Binding a bacterial phosphoesterase with a helical minibinder

The site on this phosphoesterase, from a candidate-phylum bacterium, posed a problem of mixed chemistry: exposed aromatic and aliphatic side chains lay among acids and bases. A binder had to cover the greasy parts while accommodating the charges beside them.

Target sequence: MKIGLISDTHDNLEACQKACEAFFDEDVKIVLHAGDFVAPFIVPVFAKARLKLIAVYGNNDGEKIYLKERFEEAGFELHSGPYELKIGERSICMMHEPRCLESLIKAGTYDLILYGHTHKVDIYEEGTLVINPGEACGYLTGKPTCAVVELDDMSGRIVEL

Starting binder, 63 residues: QEEARRREQELRRRLRELEEKVYVNFFENGRDRRLRQELIREFYRVLRELEEFRQEQARRAQQ

Here is the predicted structure of the unmutated complex.
Amino acid sequence: MKIGLISDTHDNLEACQKACEAFFDEDVKIVLHAGDFVAPFIVPVFAKARLKLIAVYGNNDGEKIYLKERFEEAGFELHSGPYELKIGERSICMMHEPRCLESLIKAGTYDLILYGHTHKVDIYEEGTLVINPGEACGYLTGKPTCAVVELDDMSGRIVEL
Amino acid sequence: QEEARRREQELRRRLRELEEKVYVNFFENGRDRRLRQELIREFYRVLRELEEFRQEQARRAQQ
Repeated sequence: MKIGLISDTHDNLEACQKACEAFFDEDVKIVLHAGDFVAPFIVPVFAKARLKLIAVYGNNDGEKIYLKERFEEAGFELHSGPYELKIGERSICMMHEPRCLESLIKAGTYDLILYGHTHKVDIYEEGTLVINPGEACGYLTGKPTCAVVELDDMSGRIVEL
Repeated sequence: QEEARRREQELRRRLRELEEKVYVNFFENGRDRRLRQELIREFYRVLRELEEFRQEQARRAQQ
């Protein structure tokens, strides 16, 4: 089963639509969003694509009550990070700001750690797959990205949008 | 209390209207980017007003 990873969308609806197209081509149904939406404009984009968002708040996600309401109305989830979840047999930790990454990796508790915030792509494995999918918005780097992970073998790759 | 609840609901209704206009602009009206940026700007103005309103209500509850 493949899942989508995305972060730092910053109201770039075109990038979100391209991400949804890439996720459709990969047969992704669940997308993890590591934060910085910033308004809920992306909610109907993902809903129209029949993708489920599970998200954490980022630094710039302002009126949190309104955002959570809008996510939940679409059948999505929005949580304070760090947030732990399981998809299939895989344990996942997602956060916006990368906190205690070295300690979490050494603990060996998760199959996947997802983070955002830095707007920089980061992908590596040290007993745990660690991914920052980069910035979907592309505003800081000029390179809008997201990621796909195959949960069966924990392989991940970055997708350029 | 009822007036405050009514005011908050009004602000939230306006936010929903602006969200719908952004959606229609993006998916249906040929993606007029200038108009979309104006709608987004207005959305953030109203969102800031809601945030300020809620902060004021929280301050009053502490008194």

Every structure and binding effect described here was computed rather than measured. The binder's first helix ran past target Tyr66, Arg70 and Phe41 toward Leu13, and its second returned past Asp11 to Glu63. Each mutant was made from, and compared with, the best design so far, called the parent sequence. Substituted residues always belong to the binder, and the partners they touch to the target.

The first mutant had glutamine in place of Arg12, lysine in place of Phe26 and glycine in place of Arg54. The arginines had paired with target Glu69 and Glu63, and the phenylalanine had covered Leu13, Glu14 and Gln17. Predicted binding was far weaker. Lys26 paired with Glu14, but binder Arg33 and Arg36 let go of it, and both replaced arginines' salt bridges vanished. These losses probably added up.

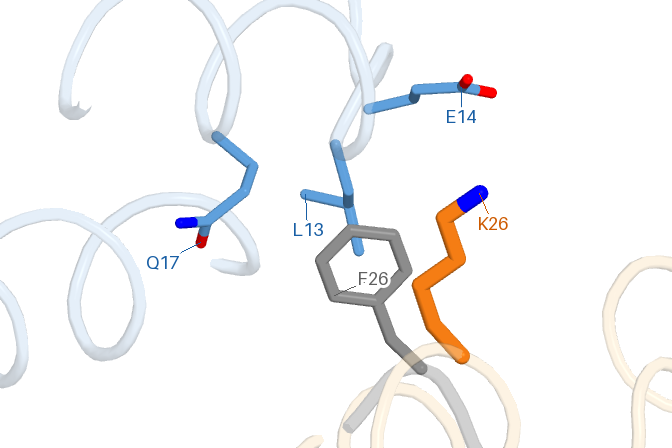
Lysine in place of Phe26 near target Leu13, Glu14 and Gln17, with the old side chain gray, the new orange and target residues blue. The close-ups each come from a single predicted structure, whose polar contacts are dashed; the discussion ignores those that don't recur across predictions.

Next came aspartate in place of Arg16, which had paired with target Glu73 while lying against the like-charged Arg70. The predicted effect on affinity was detrimental. Asp16 gained a salt bridge to Arg70 and a hydrogen bond to Tyr66, but binder Glu19 stopped packing against Tyr66. A second acid here may have disturbed its neighbour.

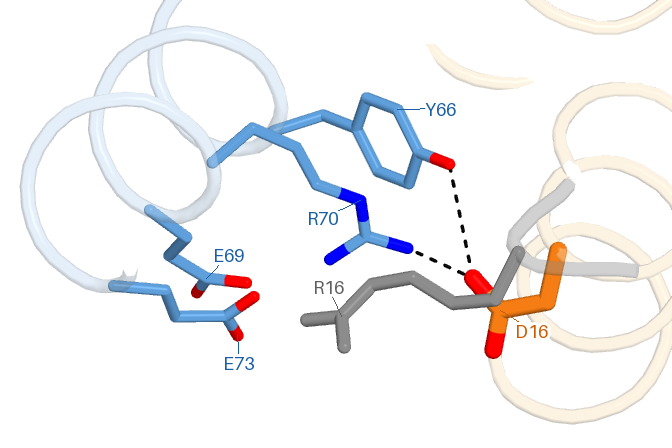
Aspartate in place of Arg16, with target Tyr66, Glu69, Arg70 and Glu73.

Arginine in place of Glu19 was combined with methionines in place of Phe43 and Arg54. Glu19 had touched target Phe41, hydrogen-bonded to Tyr66 and paired with Arg70; Phe43 had covered Ala39, Pro40, Phe41 and Tyr66; Arg54 had met Glu63 and Ile65. The prediction was a heavy loss, with no reliable docking. A positive charge facing Arg70 was one plausible cause.

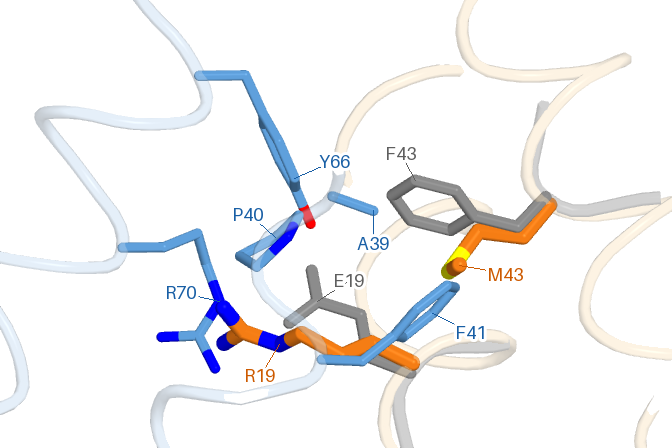
Arginine in place of Glu19 and methionine in place of Phe43, overlaid on the earlier pose beside target Phe41, Tyr66 and Arg70.

Another mutant put aspartate in place of Arg16, phenylalanine in place of Glu19 and serine in place of Phe26, whose partners included target Glu73, Arg70 and Leu13, respectively. This yielded a much looser modelled binder, again without a trustworthy pose. The aspartate was already unfavourable, and removing polar anchoring and aromatic cover probably compounded it.

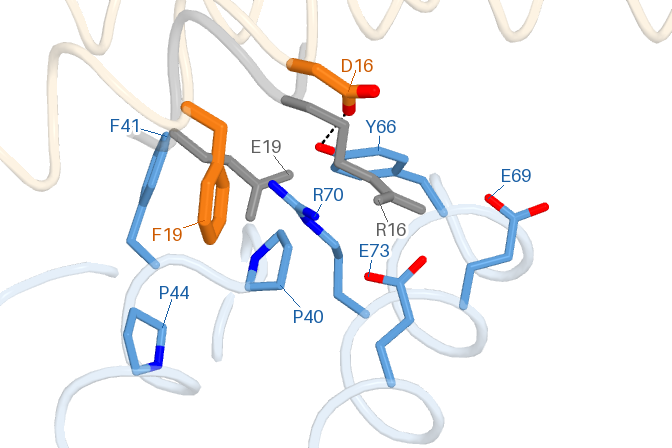
Phenylalanine in place of Glu19 and aspartate in place of Arg16, with target Phe41, Tyr66, Arg70 and Glu73.

Glutamate in place of Arg16, the partner of target Glu73, came with glycine in place of Asn29, a loop residue without steady contacts, and tyrosine in place of Phe43, beside target Phe41. For predicted binding, the combination was harmful. Tyr43 kept its contacts except Tyr66, while Glu16 sat near Glu73, suggesting repulsion between the acids.

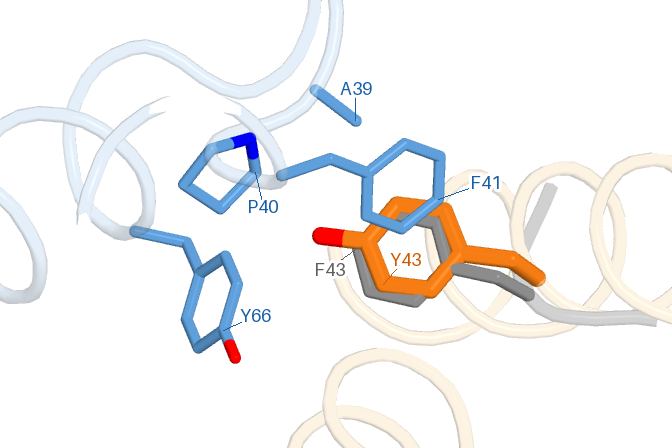
Tyrosine in place of Phe43, with target Ala39, Pro40, Phe41 and Tyr66.

Then came methionine in place of Ile40, which had touched only target Phe41. This mutant was expected to bind more tightly and became the parent sequence. Met40 kept Phe41 and also reached Asp11 and Leu13, presumably because its longer, unbranched chain could cover surface beyond the isoleucine's reach.

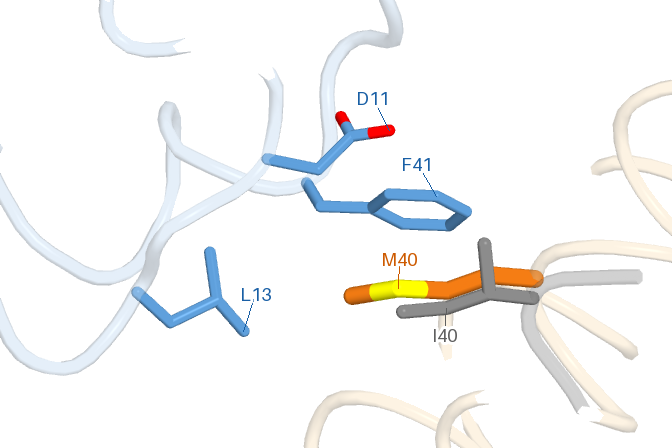
Methionine in place of Ile40, with target Asp11, Leu13 and Phe41.

Tyrosines went in place of Leu15, which lay against target Tyr66, and Glu51, which lay against Glu63. The computed effect was strongly detrimental. Tyr15 still met Tyr66, but binder Glu19 and Leu47 lost their packing there, and Tyr51 scarcely reached Glu63. The larger ring at 15 may have crowded its neighbours.

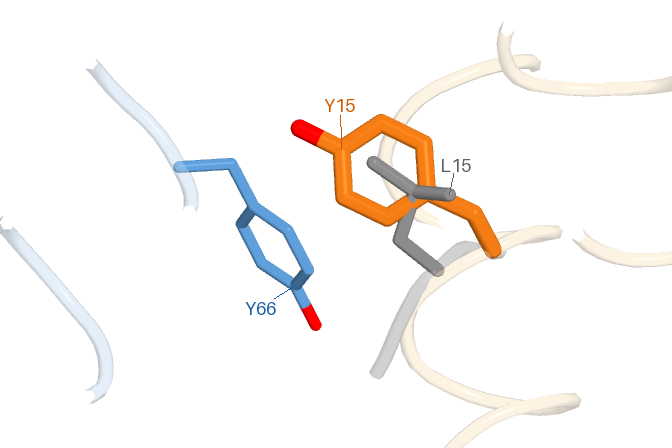
Tyrosine in place of Leu15, with target Tyr66.

Alanine in place of Glu51 probed the contact with target Glu63 alone. No change in binding was predicted, and the parent sequence stayed. Ala51 only grazed Glu63, so the acid had apparently contributed little.

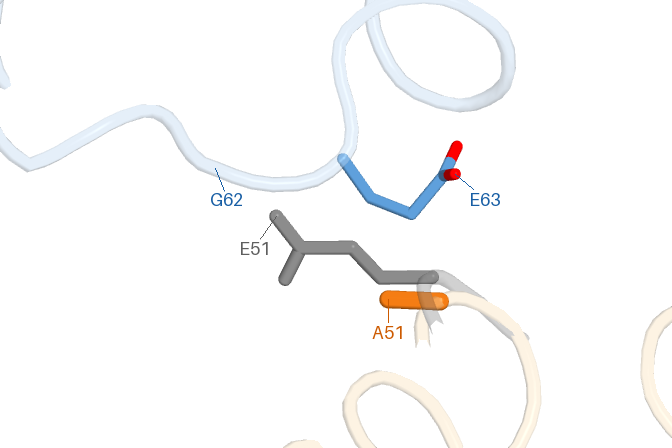
Alanine in place of Glu51, with target Gly62 and Glu63.

Lysine in place of Glu19, the partner of target Tyr66 and Arg70, was paired with leucine in place of Glu51, beside Glu63. The model gave a far looser binder and no convincing complex. Since position 51 had tolerated alanine, suspicion fell on the charge reversal opposite Arg70.

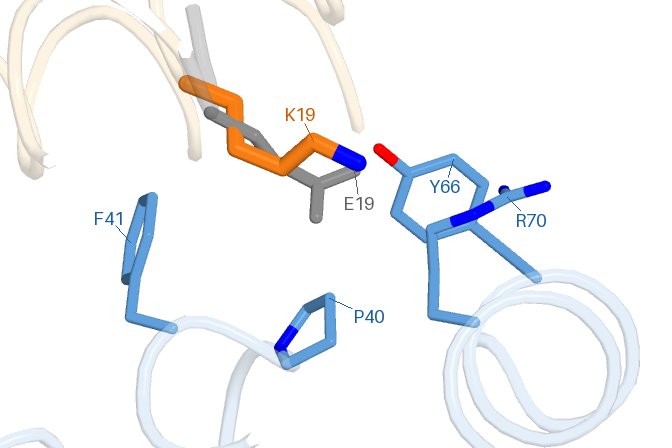
Lysine in place of Glu19, with target Pro40, Phe41, Tyr66 and Arg70.

The next mutant had phenylalanine in place of Leu15, alanine in place of Phe27 and isoleucine in place of Met40. These had touched, in turn, target Tyr66; Val45 and Lys48; and Asp11, Leu13 and Phe41. The set was very harmful to predicted binding. Ala27 made no lasting contact, Ile40 kept only Phe41, and a ring at 15 again coincided with binder Glu19 and Leu47 losing their packing on Tyr66. Any of these could have contributed.

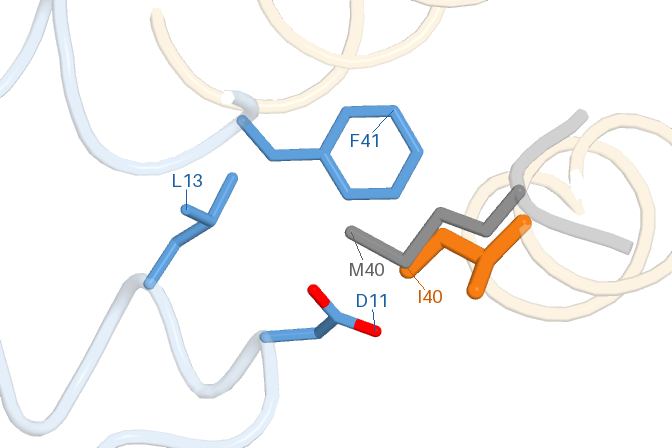
Isoleucine in place of Met40, with target Asp11, Leu13 and Phe41.

Tyrosine in place of Phe43, over target Ala39 to Phe41 and Tyr66, returned with methionine in place of Leu47, which touched Glu63 and Tyr66. Tighter binding was predicted, and both substitutions entered the parent sequence. Tyr43 gave up Tyr66, but Met47 added Gly62, binder Arg12 gained Tyr66, and binder Glu19 gained Pro40. Improved packing seemed likely, though neither substitution could be credited separately.

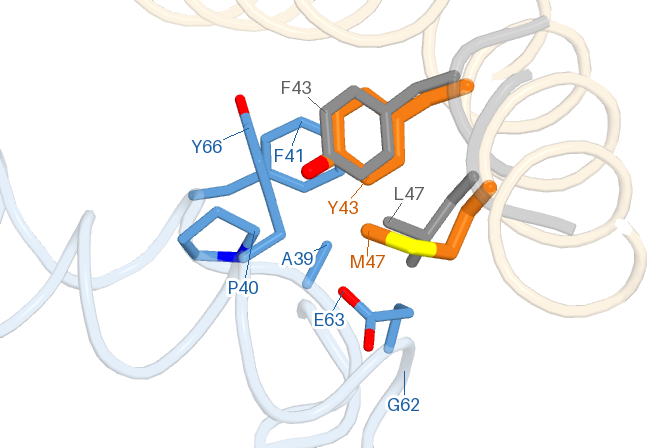
Tyrosine in place of Phe43 and methionine in place of Leu47, with target Phe41, Gly62, Glu63 and Tyr66.

Tyrosine in place of Arg16, which met target Tyr66, Arg70 and Glu73, accompanied asparagine in place of Met47, which covered Gly62, Glu63 and Tyr66. No effect on affinity was expected, so neither was kept. Tyr16 lay against Arg70 and Asn47 hydrogen-bonded to the Glu63 backbone, perhaps offsetting the lost salt bridge and packing.

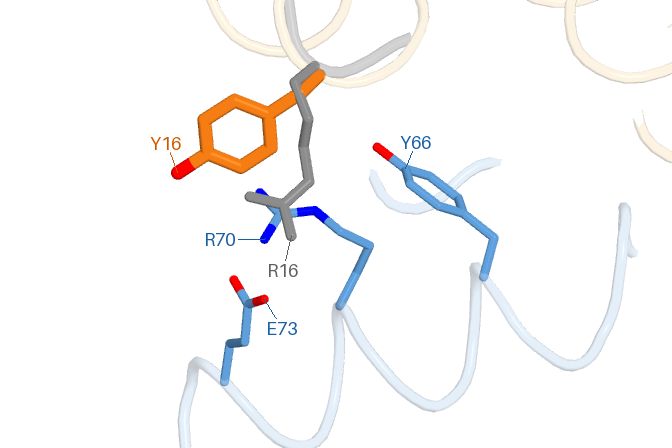
Tyrosine in place of Arg16, with target Tyr66, Arg70 and Glu73.

Serine in place of Tyr23, which rested on target Pro44, came with histidine in place of Arg54, the partner of Glu63 and Ile65. The prediction was essentially unchanged. Ser23 hardly reached Pro44, suggesting that the ring was dispensable, while His54 traded the Glu63 salt bridge for a hydrogen bond.

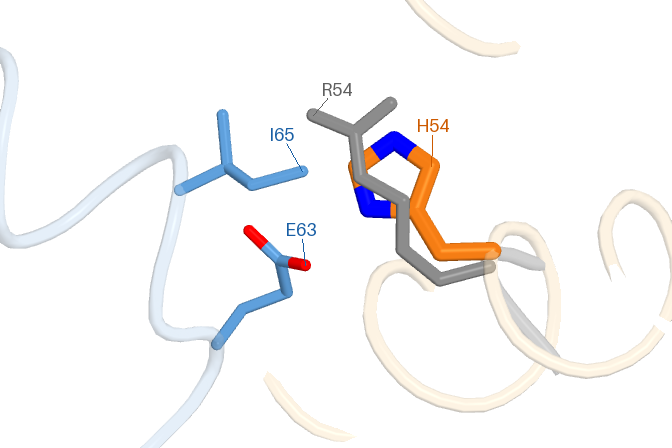
Histidine in place of Arg54, with target Glu63 and Ile65.

Glutamate in place of Gln9 altered a residue with no stable target contact. It yielded a modelled binder equivalent to the parent sequence. Glu9 made no steady contact either, which presumably explained the indifference.

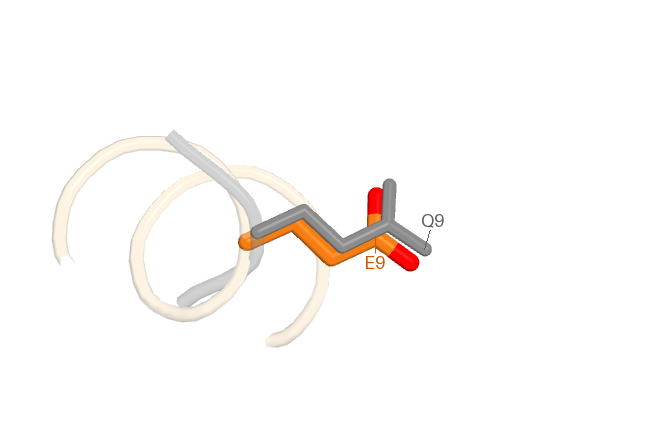
Glutamate in place of Gln9, with no target residue near enough to draw.

One mutant combined glutamate in place of Leu15, leucine in place of Tyr43 and asparagine in place of Met47. Leu15 and Met47 had flanked target Tyr66, and Tyr43 had covered Ala39 to Phe41. Predicted binding suffered badly, and no dependable pose emerged. Asn47 had been tolerated earlier, so the charge at 15 or the missing ring at 43 looked more suspect.

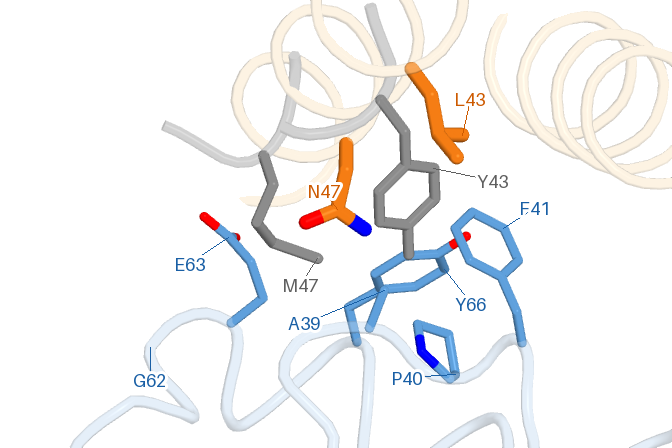
Leucine in place of Tyr43 and asparagine in place of Met47, with target Phe41, Glu63 and Tyr66.

Histidine in place of Arg16 revisited the contacts with target Tyr66, Arg70 and Glu73. This mutant was expected to bind about as well as the parent sequence. His16 packed against Tyr66 and Arg70 without pairing with Glu73, suggesting that a neutral ring could substitute where an acid could not.

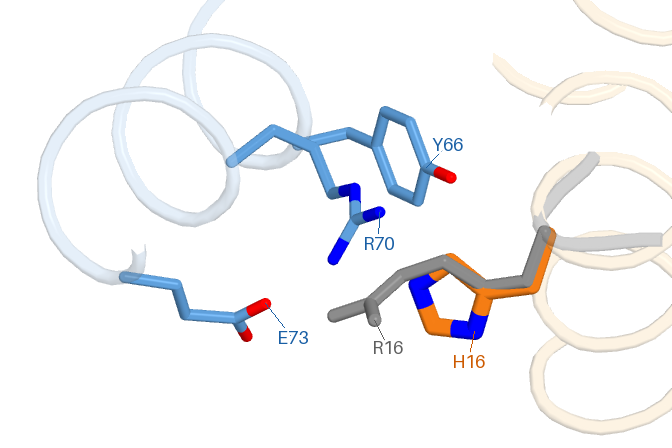
Histidine in place of Arg16, with target Tyr66, Arg70 and Glu73.

Then came glutamate in place of Tyr23, histidine in place of Tyr43 and arginine in place of Tyr44. The tyrosines had met, in turn, target Pro44; Ala39 to Phe41; and Val38 and Asp11, the latter through a hydrogen bond. The predicted effect was beneficial, and all three were carried forward. Glu23 kept Pro44 and paired with Lys48, a plausible source of the gain. His43 kept only Phe41 and Arg44 had no steady partner, so contacts explained little else.

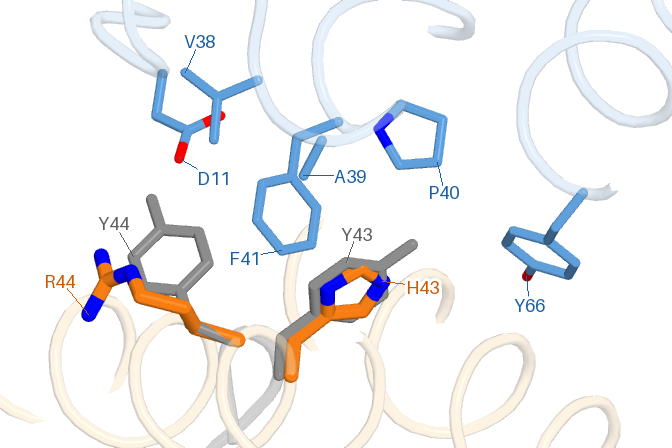
Histidine in place of Tyr43 and arginine in place of Tyr44, with target Asp11, Val38, Ala39 and Phe41.

Glutamine in place of Arg31, a loop residue with no steady partner, joined tyrosine in place of Arg36, which paired with target Glu14, and isoleucine in place of Met40, which covered Asp11, Leu13 and Phe41. Computed binding held level. Ile40 only brushed the target, but Tyr36 reached Leu13 and hydrogen-bonded to the Asp11 backbone, possibly compensating for the methionine.

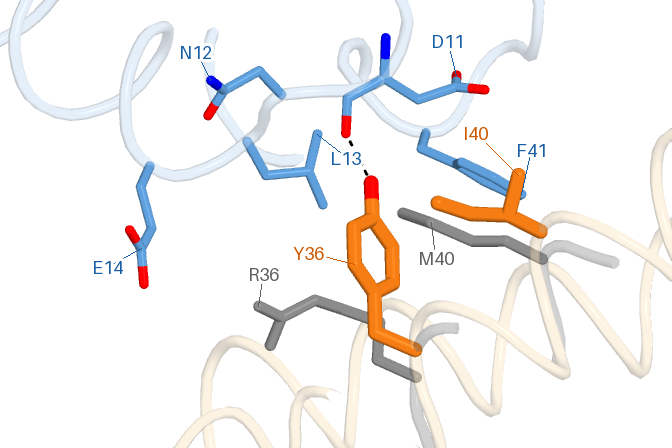
Tyrosine in place of Arg36 and isoleucine in place of Met40, with target Asp11, Leu13, Glu14 and Phe41.

Leucine in place of Phe26 and tyrosine in place of Phe27 came with lysine in place of Glu51. The rings had spanned target Leu13, Glu14, Gln17, Pro44, Val45 and Lys48, and Glu51 had touched Gly62 and Glu63. The predicted result matched the parent sequence, which was retained. Leu26 kept Leu13 and Gln17, Tyr27 kept Lys48, and Lys51 met Glu63; apparently enough cover remained.

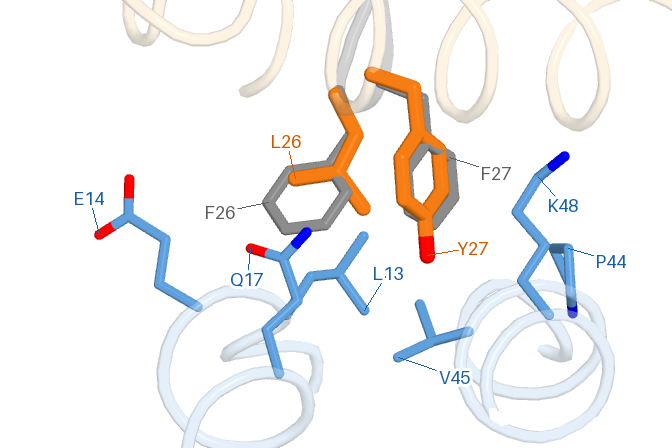
Leucine in place of Phe26 and tyrosine in place of Phe27, with target Leu13, Gln17, Val45 and Lys48.

The best design therefore carried Glu23, Met40, His43, Arg44 and Met47. Its interface was confidently modelled, and it was predicted to bind far better than the starting binder.

Final binder: QEEARRREQELRRRLRELEEKVEVNFFENGRDRRLRQELMREHRRVMRELEEFRQEQARRAQQ

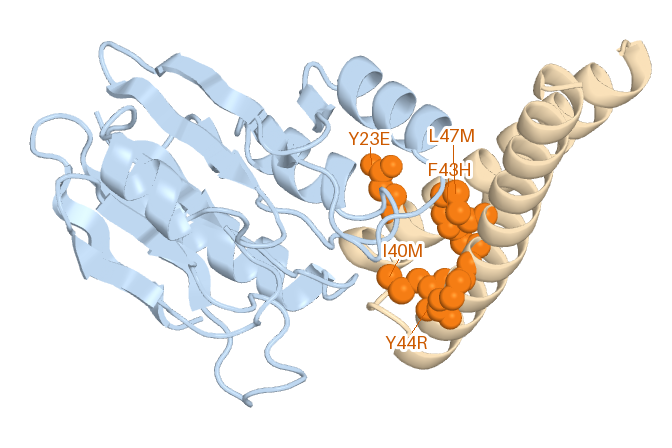
The final complex, with the target pale blue, the binder pale orange and side chains differing from the start as orange spheres.

The predictions favoured a binder centred on target Phe41 and Tyr66, with Glu19 bonded to Tyr66 and Arg70, leucine at 15, a ring at 43 and sizeable nonpolar or aromatic side chains at 26 and 27. Methionine at 40 gave the only isolated gain, while Met47 and an acid at 23 facing target Lys48 belonged to favourable combinations. Around the edge, the best design kept arginines facing target Glu14, Glu63 and Glu69; positions 9 and 51 looked permissive, and 16 accepted arginine, histidine or tyrosine. The predictions argued against an acid at 16 and, from combined substitutions only, against replacing Glu19, putting a ring or charge at 15, removing the ring at 43, or making 26 polar or 27 small.